# Antibody Fv designs against a Ligilactobacillus PepSY domain-containing protein

Target sequence: MNNLKTKVLLALAGLTLTGASVLPATTALADSTDKNISAKISFEQATKTALKEAKTGKITQIELENKKNKPVYEVTILDDKTEKEYKINGNSGKVIKHSTEDISADKEDVKLSQATPKLSLSDAEKKAKEKYSSAKLREIKLDIENGKTVYKVKLQDNNKKIKLVLNADDGTIISEKTK

Starting heavy (HC) and light (LC) chains, each numbered sequentially: VH: EVQLVESGGGLIQPGGSLRLSCVVSGFTSSNGHYSWIRQAPGKGLEWVSVIYRSDTTNYADSVKGRFTISRDSSQNTLYLQMNSLRAEDTAVYYCARSPRSFYAWGQGTLVTVSS VL: DIQMTQSPSPLSASVGDRVTITCQASQDISDNLNWYQQKPGKAPKLLIHDASSLYAGVPSRFSGSGSGTDFTFTISSLQPEDIATYYCQQYDSFPLTFGGGTKVEIK

A model of the two together, with the target as the first chain:
């Protein structure tokens, strides 16, 4: 059905280490330290923009990224057996690009599309910021773990990375990790 | 519509280490589940490892403790760190999207482990 | 580990023939089975998932059936571009395992 044949290819130069003596824990190639990237558009504004464009479906992930020193939101929406992803300029709020994909073969994501958490993404953001008020929000994911719907939240406070897992129905903290 | 491109394969001696990369385009790597699958020359397919959207991982017994799957979302790249390589690890390594039903594949990268 | 046994291997047929490949699991896997096509020098391509569901964009001459331990993959009318090796794969439990493959050739 969809004959989308052109994508804006981001030329991500993957850093590859080839060689016999490199240690297995090559954390030097882990997440780039995005030095507290910020955007003029809030997470909530980006979600509203993506939902308006998609018309139907449920947001399952939003992430703020640094793309060539520009903030970009990546918003993922699951709509039955279709995954929609929107790239939104973090300063202008304009949709840069969107993509769709048939996920009917991915039973995990089809199941996720049917989840009905009691708390919203906005509720999860609020809960995380209440605990880590000086940290910058980087990512919120809805997920299913061991039959439970959870929100996974990533925040950054200067050089400190915070990962928070919340019960998506009552907001209780299941786990908490600071690096 | 997702596209996957592997790299980092090559010739290495037994006991050596190698890191494979899989660059994801069309979608961000952090919003998907990905697997590594390998195929020895002239042989069938073997599942190696999975990373879920949650960053939960799983491994085939033959590679547990030696291989590590990871993700760098800022680079939109998946990695397979392979340590203590053995001759039986010689294969074309594919990254693929989805943890159980592989509906998108890269072109593969060849790893040869020989003395 | 769940062993997956494919037959026949290899298989020769003429253009237009109905081709049938079977796959047997060493234990009940419900309908948790996929079929892939792999052409020489290329990555595999998903054709059928969940035993009988045709993946998007795959020609309707491909079909799958079965549940439990016995599964069948069918090409209703073999075309020249269908020369490939076909693999079944279970996803009922980890580790995920593949059949040995069936190479399909034109006579």
């Amino acid at each position: 059905m969809n004959n989308l044949k052109t994508k804006v290819l981001l030329a991500l130069a993957g850093l590859t280490l080839t060689g016999a003596s490199v240690l297995p824990a090559t954390t030097a190639l882990a997440d780039s330290t995005d030095k507290n990237i910020s955007a003029k558009i809030s997470f909530e504004q980006a979600t509203k923009t993506a939902l308006k464009e998609a018309k139907t479906g449920k947001i399952t992930q939003i992430e703020l990224e640094n793309k060539k020193n520009k903030p970009v939101y990546e918003v993922t929406i699951l709509d039955d057996k279709t995954e929609k992803e929107y790239k939104i300029n973090g300063n202008s709020g304009k949709v840069i690009k969107h993509s769709t994909e048939d996920i009917s073969a991915d039973k995990e994501d089809v199941k996720l599309s049917q989840a009905t958490p009691k708390l919203s993404l906005s509720d999860a953001e609020k809960k995380a910021k209440e605990k880590y008020s000086s940290a910058k929000l980087r990512e919120i994911k809805l997920d299913i773990e061991n039959g439970k719907t959870v929100y996974k939240v990533k925040l950054q406070d200067n050089n400190k990375k915070i990962k928070l897992v919340l019960n998506a129905d009552d907001g209780t903290i299941i786990s908490e990790k600071t690096k | 519509e997702v596209q996957l491109v592997e790299s980092g394969g090559g010739l290495i001696q037994p006991g050596g280490s190698l890191r494979l990369s899989c660059v994801v385009s069309g979608f961000t790597s952090s919003n998907g589940h990905y697997s590594w699958i390998r195929q020895a020359p002239g042989k069938g397919l073997e599942w190696v490892s999975v990373i879920y959207r949650s960053d939960t991982t799983n491994y085939a017994d033959s590679v547990k403790g030696r291989f590590t799957i990871s993700r760098d979302s800022s680079q939109n790249t998946l990695y397979l760190q392979m340590n203590s390589l053995r001759a039986e690890d010689t294969a074309v390594y594919y990254c693929a999207r989805s943890p159980r039903s592989f509906y998108a594949w890269g072109q593969g990268t060849l790893v040869t482990v020989s003395s | 580990d769940i062993q997956m046994t494919q037959s026949p291997s290899p298989l020769s047929a003429s253009v237009g023939d109905r081709v049938t490949i079977t796959c047997q699991a060493s234990q009940d896997i419900s309908d948790n089975l996929n079929w892939y096509q792999q052409k020489p020098g290329k990555a595999p391509k998903l054709l059928i998932h969940d035993a009988s569901s045709l993946y998007a964009g795959v020609p309707s001459r491909f079909s799958g059936s079965g549940s439990g331990t016995d599964f069948t993959f069918t090409i209703s009318s073999l075309q020249p571009e269908d020369i490939a090796t076909y693999y079944c794969q279970q996803y009922d439990s980890f580790p995920l395992t593949f059949g040995g493959g069936t190479k399909v050739e034109i006579k």

All structures and binding effects here are computed predictions, not experimental results.

## The HC loops and their acidic partners

With HC His33 to Asn in CDR-H1, the first design is expected to bind about as well as the start. His hydrogen-bonds to target Asp109, and Asn also reaches Asp106. The pose shifts and HC Phe27 loses some packing, which may cancel the benefit.

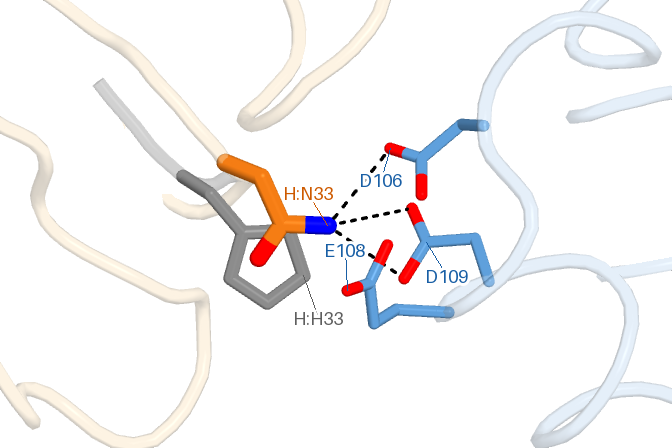
HC His33 to Asn (old side chain gray, new orange) beside target Asp106, Glu108 and Asp109 (blue). Only one of the repeated predictions is pictured each time, with dashes for its possible hydrogen bonds; the description keeps to bonds found in a majority of the models.

Combining HC Phe27 to Trp, Thr28 to Ser, Arg53 to Met and Ser98 to Gly is expected to give a much weaker binder. No reliable pose emerges. Met cannot keep the Arg53 salt bridge to target Asp143, but no single mutation can be blamed.

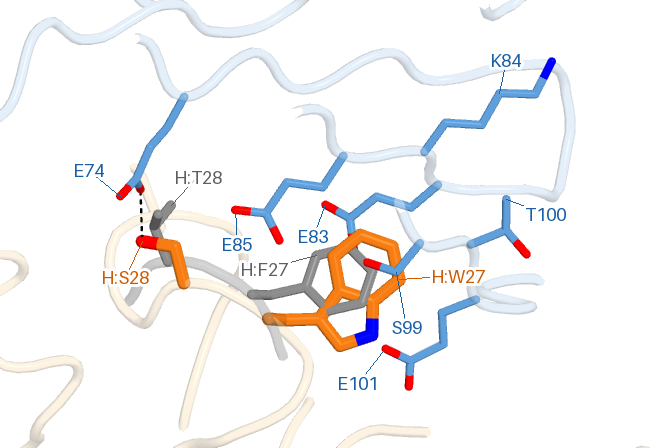
HC Phe27 to Trp and Thr28 to Ser near target Glu83, Glu85 and Ser99.

A design with HC Thr28 to Asn, Tyr52 to Leu, Asp55 to Leu and Arg97 to Gly is also expected to be a far weaker binder. Its placement is uncertain. Removing the Arg97 salt bridges to target Glu83 and Glu101 is one plausible cost.

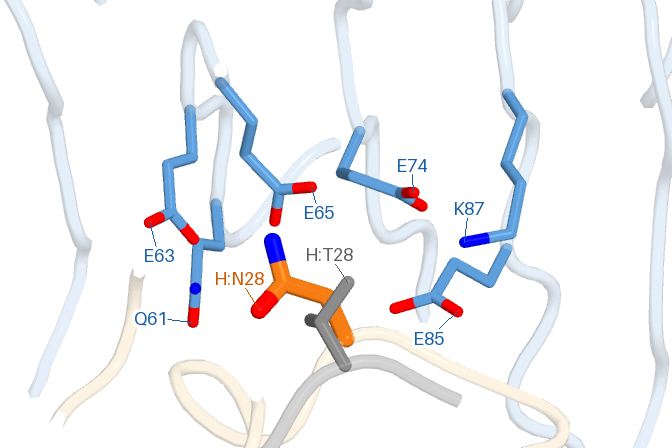
HC Thr28 to Asn, overlaid on the earlier pose, near target Glu63 and Glu85.

HC Asn31 to Leu in CDR-H1 is expected to make a weaker binder. Asn rests against target Gln61 and hydrogen-bonds to Thr76 and Glu83, while Leu only grazes this patch, probably because it lacks a polar side chain. As the pose moves, HC Arg53 trades target Asp143 for Glu83 and Asp109.

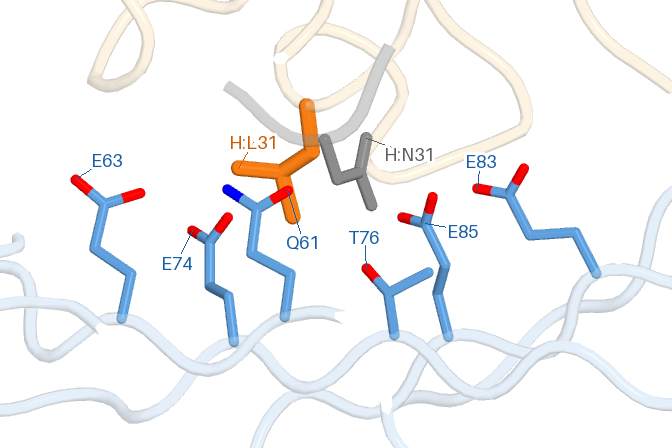
HC Asn31 to Leu among target Gln61, Thr76 and Glu83.

## Around target Asp106, Lys107 and Glu108

LC Asp50 to Ser in CDR-L2 leaves expected binding about the same, so the start remains the working design. The pose shifts and a salt bridge to target Lys107 disappears, suggesting that this pair contributes little.

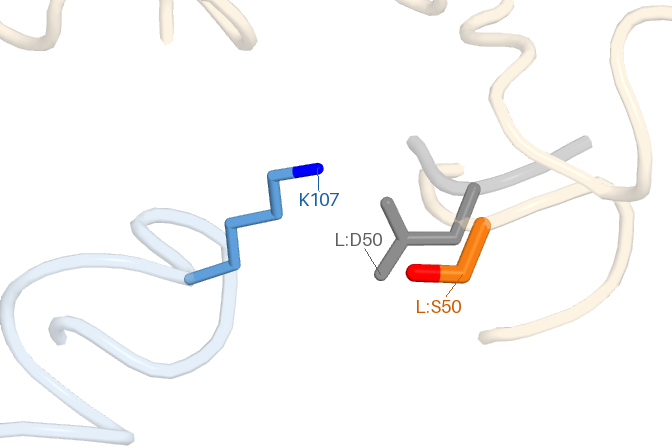
LC Asp50 to Ser beside target Lys107.

Together, HC His33 to Asn, Thr57 to Ile, Asn58 to Asp and Ser98 to Gly are expected to give a much stronger binder, which becomes the working design. Asn33 hydrogen-bonds to target Asp106 and Asp109, while Gly98 gives up serine's bond to Asp106. HC positions 57 and 58 make no lasting contact before or after.

In the shifted pose, HC Phe27 leaves target Glu83, Glu85 and Thr100 and settles against Lys97. Glycine may let CDR-H3 fit differently, but since Asn33 alone changes little and the others are not isolated, the credit belongs to the set.

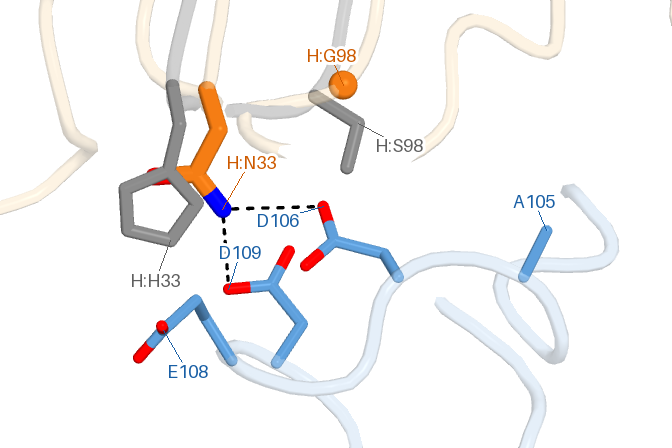
HC His33 to Asn and Ser98 to Gly near target Asp106 and Asp109.

With HC Arg100 to Tyr in CDR-H3, the design is expected to be a stronger binder, and the mutation is carried forward. Arg forms a salt bridge with target Glu108. Tyr hydrogen-bonds to that residue and lies against both it and Lys107. A neutral ring with a hydroxyl may suit these oppositely charged neighbours better than a positive charge does.

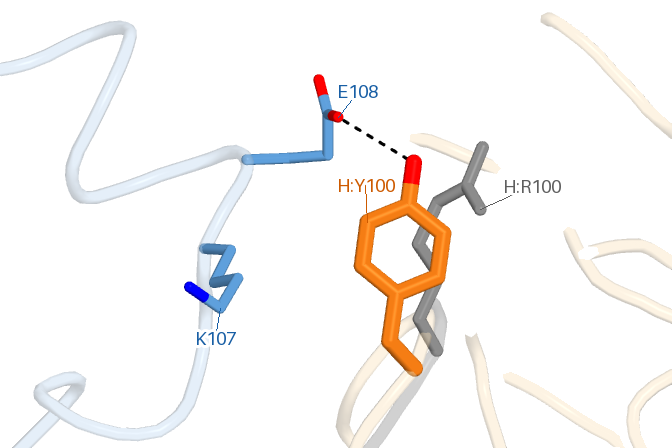
HC Arg100 to Tyr beside target Lys107 and Glu108.

## CDR-H2, CDR-H3 and neighbouring loops

HC Ser54 to Asn in CDR-H2 is expected to bind comparably and is not kept. The backbone hydrogen bond to target Lys152 persists, and Asn adds packing with Asp143 and a bond to the Ile144 backbone. The contacts do not explain why this brings no gain.

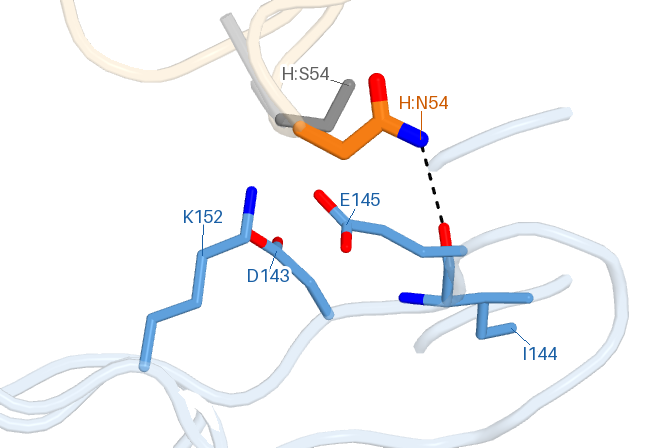
HC Ser54 to Asn near target Asp143, Ile144 and Lys152.

HC Tyr100 to Asp and Ser101 to Val, joined by LC Tyr55 to Phe and Tyr91 to Leu, are expected to yield a weaker binder. Asp100 loses the ring's hold on target Lys107 and Glu108. LC Phe55 and Leu91 only brush target Ala105 and Lys107, respectively, so reduced aromatic packing may be the shared cost.

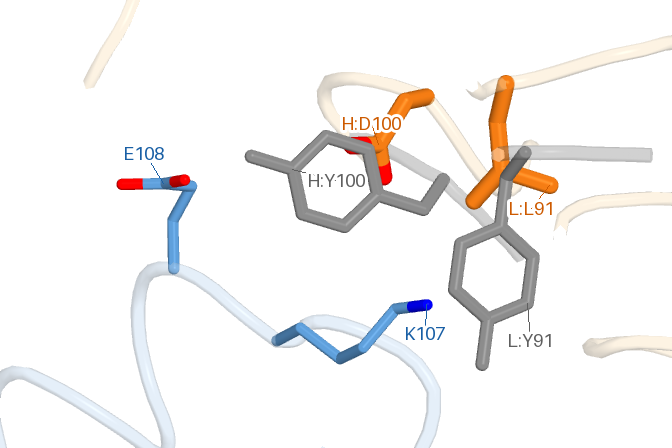
HC Tyr100 to Asp and LC Tyr91 to Leu beside target Lys107 and Glu108.

Pairing HC Tyr52 to Phe and Pro99 to Leu with LC Asp50 to Gly and Tyr55 to His is expected to produce a much weaker binder. Leu99 still meets target Glu108, but the pose changes. The other mutated positions lose their contacts with target Glu108, Lys107 and Ala105, and their individual effects cannot be separated here.

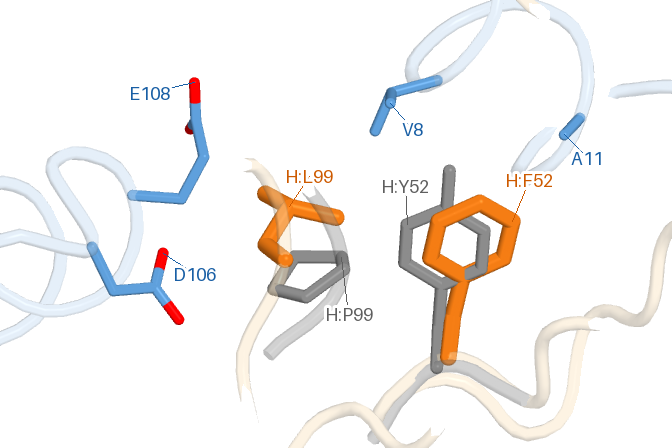
HC Pro99 to Leu and Tyr52 to Phe with target Val8, Ala11, Asp106 and Glu108, the old binder overlaid on the new pose.

The design carrying HC Gly26 to Asp, Ser29 to Tyr, Arg53 to Lys and Tyr100 to Met is expected to be a far weaker binder. Lys53 preserves arginine's current salt bridges to target Glu83 and Asp109, and Tyr29 gains packing with target Glu85. However, Met100 hardly reaches target Glu108, and HC Thr28, Asp55 and Ser73 lose polar contacts as the pose moves. These losses may outweigh the new packing.

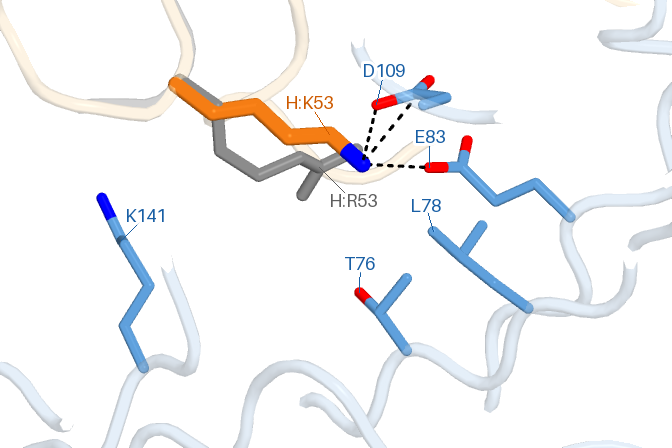
HC Arg53 to Lys near target Glu83, Asp109 and Lys141, the old binder overlaid on the new pose.

From HC Pro99 to Ile alone, a much weaker binder is expected. Both side chains sit against target Glu108, so contacts do not account for the drop. The pose shifts, suggesting that proline's constrained backbone holds CDR-H3 in shape, which would also fit the Leu99 design.

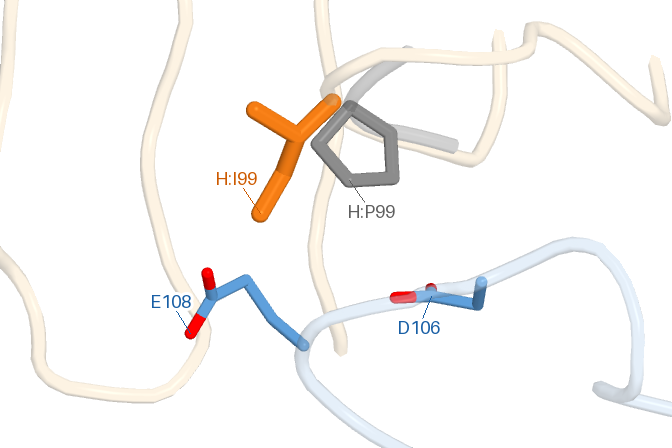
HC Pro99 to Ile beside target Asp106 and Glu108.

HC Tyr52 to Phe by itself is expected to give a similar binder, and the working design keeps Tyr. Either ring lies against target Glu108. The hydroxyl therefore looks dispensable, and its removal alone is unlikely to explain the earlier combination containing Phe52.

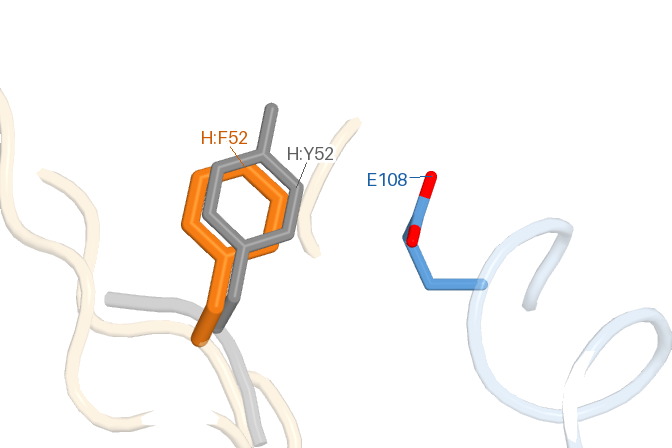
HC Tyr52 to Phe beside target Glu108.

HC Phe27 to His, Arg53 to Glu and Ser101 to Ile, with LC Asp50 to Glu, are expected to make a much weaker binder. There is no dependable pose to inspect. Glu53 would put negative charge beside target Glu83 and Asp109, making repulsion one possible cause.

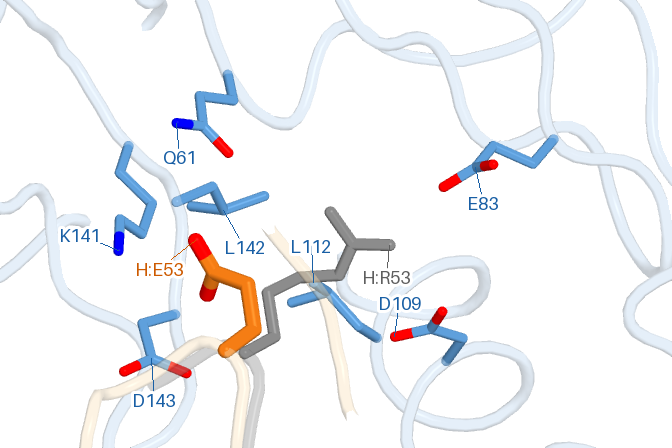
HC Arg53 to Glu, overlaid on the earlier pose, near target Glu83, Asp109 and Lys141.

## Along target Lys97 to Asp106

After HC Tyr103 to Ile in CDR-H3, the design is expected to be a far weaker binder. Tyr covers target Ala105 and Asp106 and hydrogen-bonds to the latter, whereas Ile only skims this stretch in an altered pose. The ring's reach and hydroxyl probably matter, and a new salt bridge from HC Arg97 to target Asp106 does not compensate.

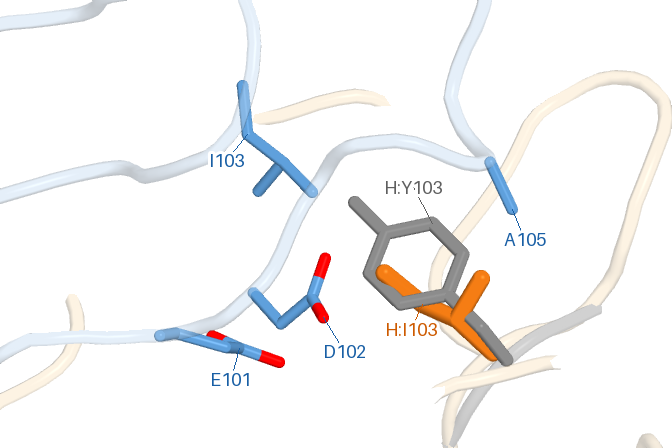
HC Tyr103 to Ile near target Glu101 and Ala105, the old binder overlaid on the new pose.

With HC Phe27 to Leu, Asn33 to Leu and Tyr103 to His, plus LC Tyr91 to Asp, a much weaker binder is expected. The complex cannot be placed reliably. Leu33 cannot reproduce asparagine's bonds to target Asp106 and Asp109, and LC Asp91 removes a ring from target Lys107, though the cause stays unresolved.

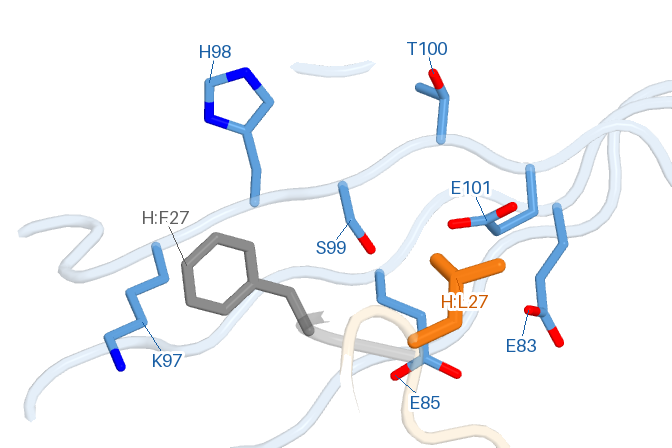
HC Phe27 to Leu, overlaid on the earlier pose, near target Lys97 and Ser99.

## The whole interface

The best design carries HC His33 to Asn, Thr57 to Ile, Asn58 to Asp, Ser98 to Gly and Arg100 to Tyr. It is expected to be a much stronger binder than the start, and its interface is predicted with confidence.

Final sequences: VH: EVQLVESGGGLIQPGGSLRLSCVVSGFTSSNGNYSWIRQAPGKGLEWVSVIYRSDTIDYADSVKGRFTISRDSSQNTLYLQMNSLRAEDTAVYYCARGPYSFYAWGQGTLVTVSS VL: DIQMTQSPSPLSASVGDRVTITCQASQDISDNLNWYQQKPGKAPKLLIHDASSLYAGVPSRFSGSGSGTDFTFTISSLQPEDIATYYCQQYDSFPLTFGGGTKVEIK

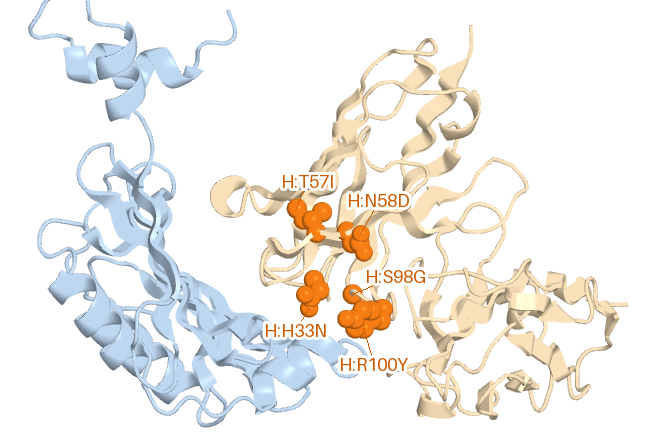
The final complex, with the target pale blue, the binder pale orange and the mutated side chains as orange spheres.

The predictions favor aromatic packing along target Ala105 to Glu108. Single mutations support Tyr at HC 100 and 103, where each ring also hydrogen-bonds to an acid, while HC 52 accepts Tyr or Phe. LC Tyr55 and Tyr91 line the same stretch, and HC Phe27 covers target Lys97 and Ser99, but their support comes only from combined mutations.

Around these rings, the models favor polar Asn at HC 31, Pro at HC 99, and HC Asn33, Ile57, Asp58 and Gly98 as a set. Positive HC Arg53 and Arg97 appear to suit target Glu83 and nearby acids, though neither is tested alone. The predictions argue against aliphatic replacements for HC Asn31, Pro99 or Tyr103, and against judging a mutation by its added contacts alone.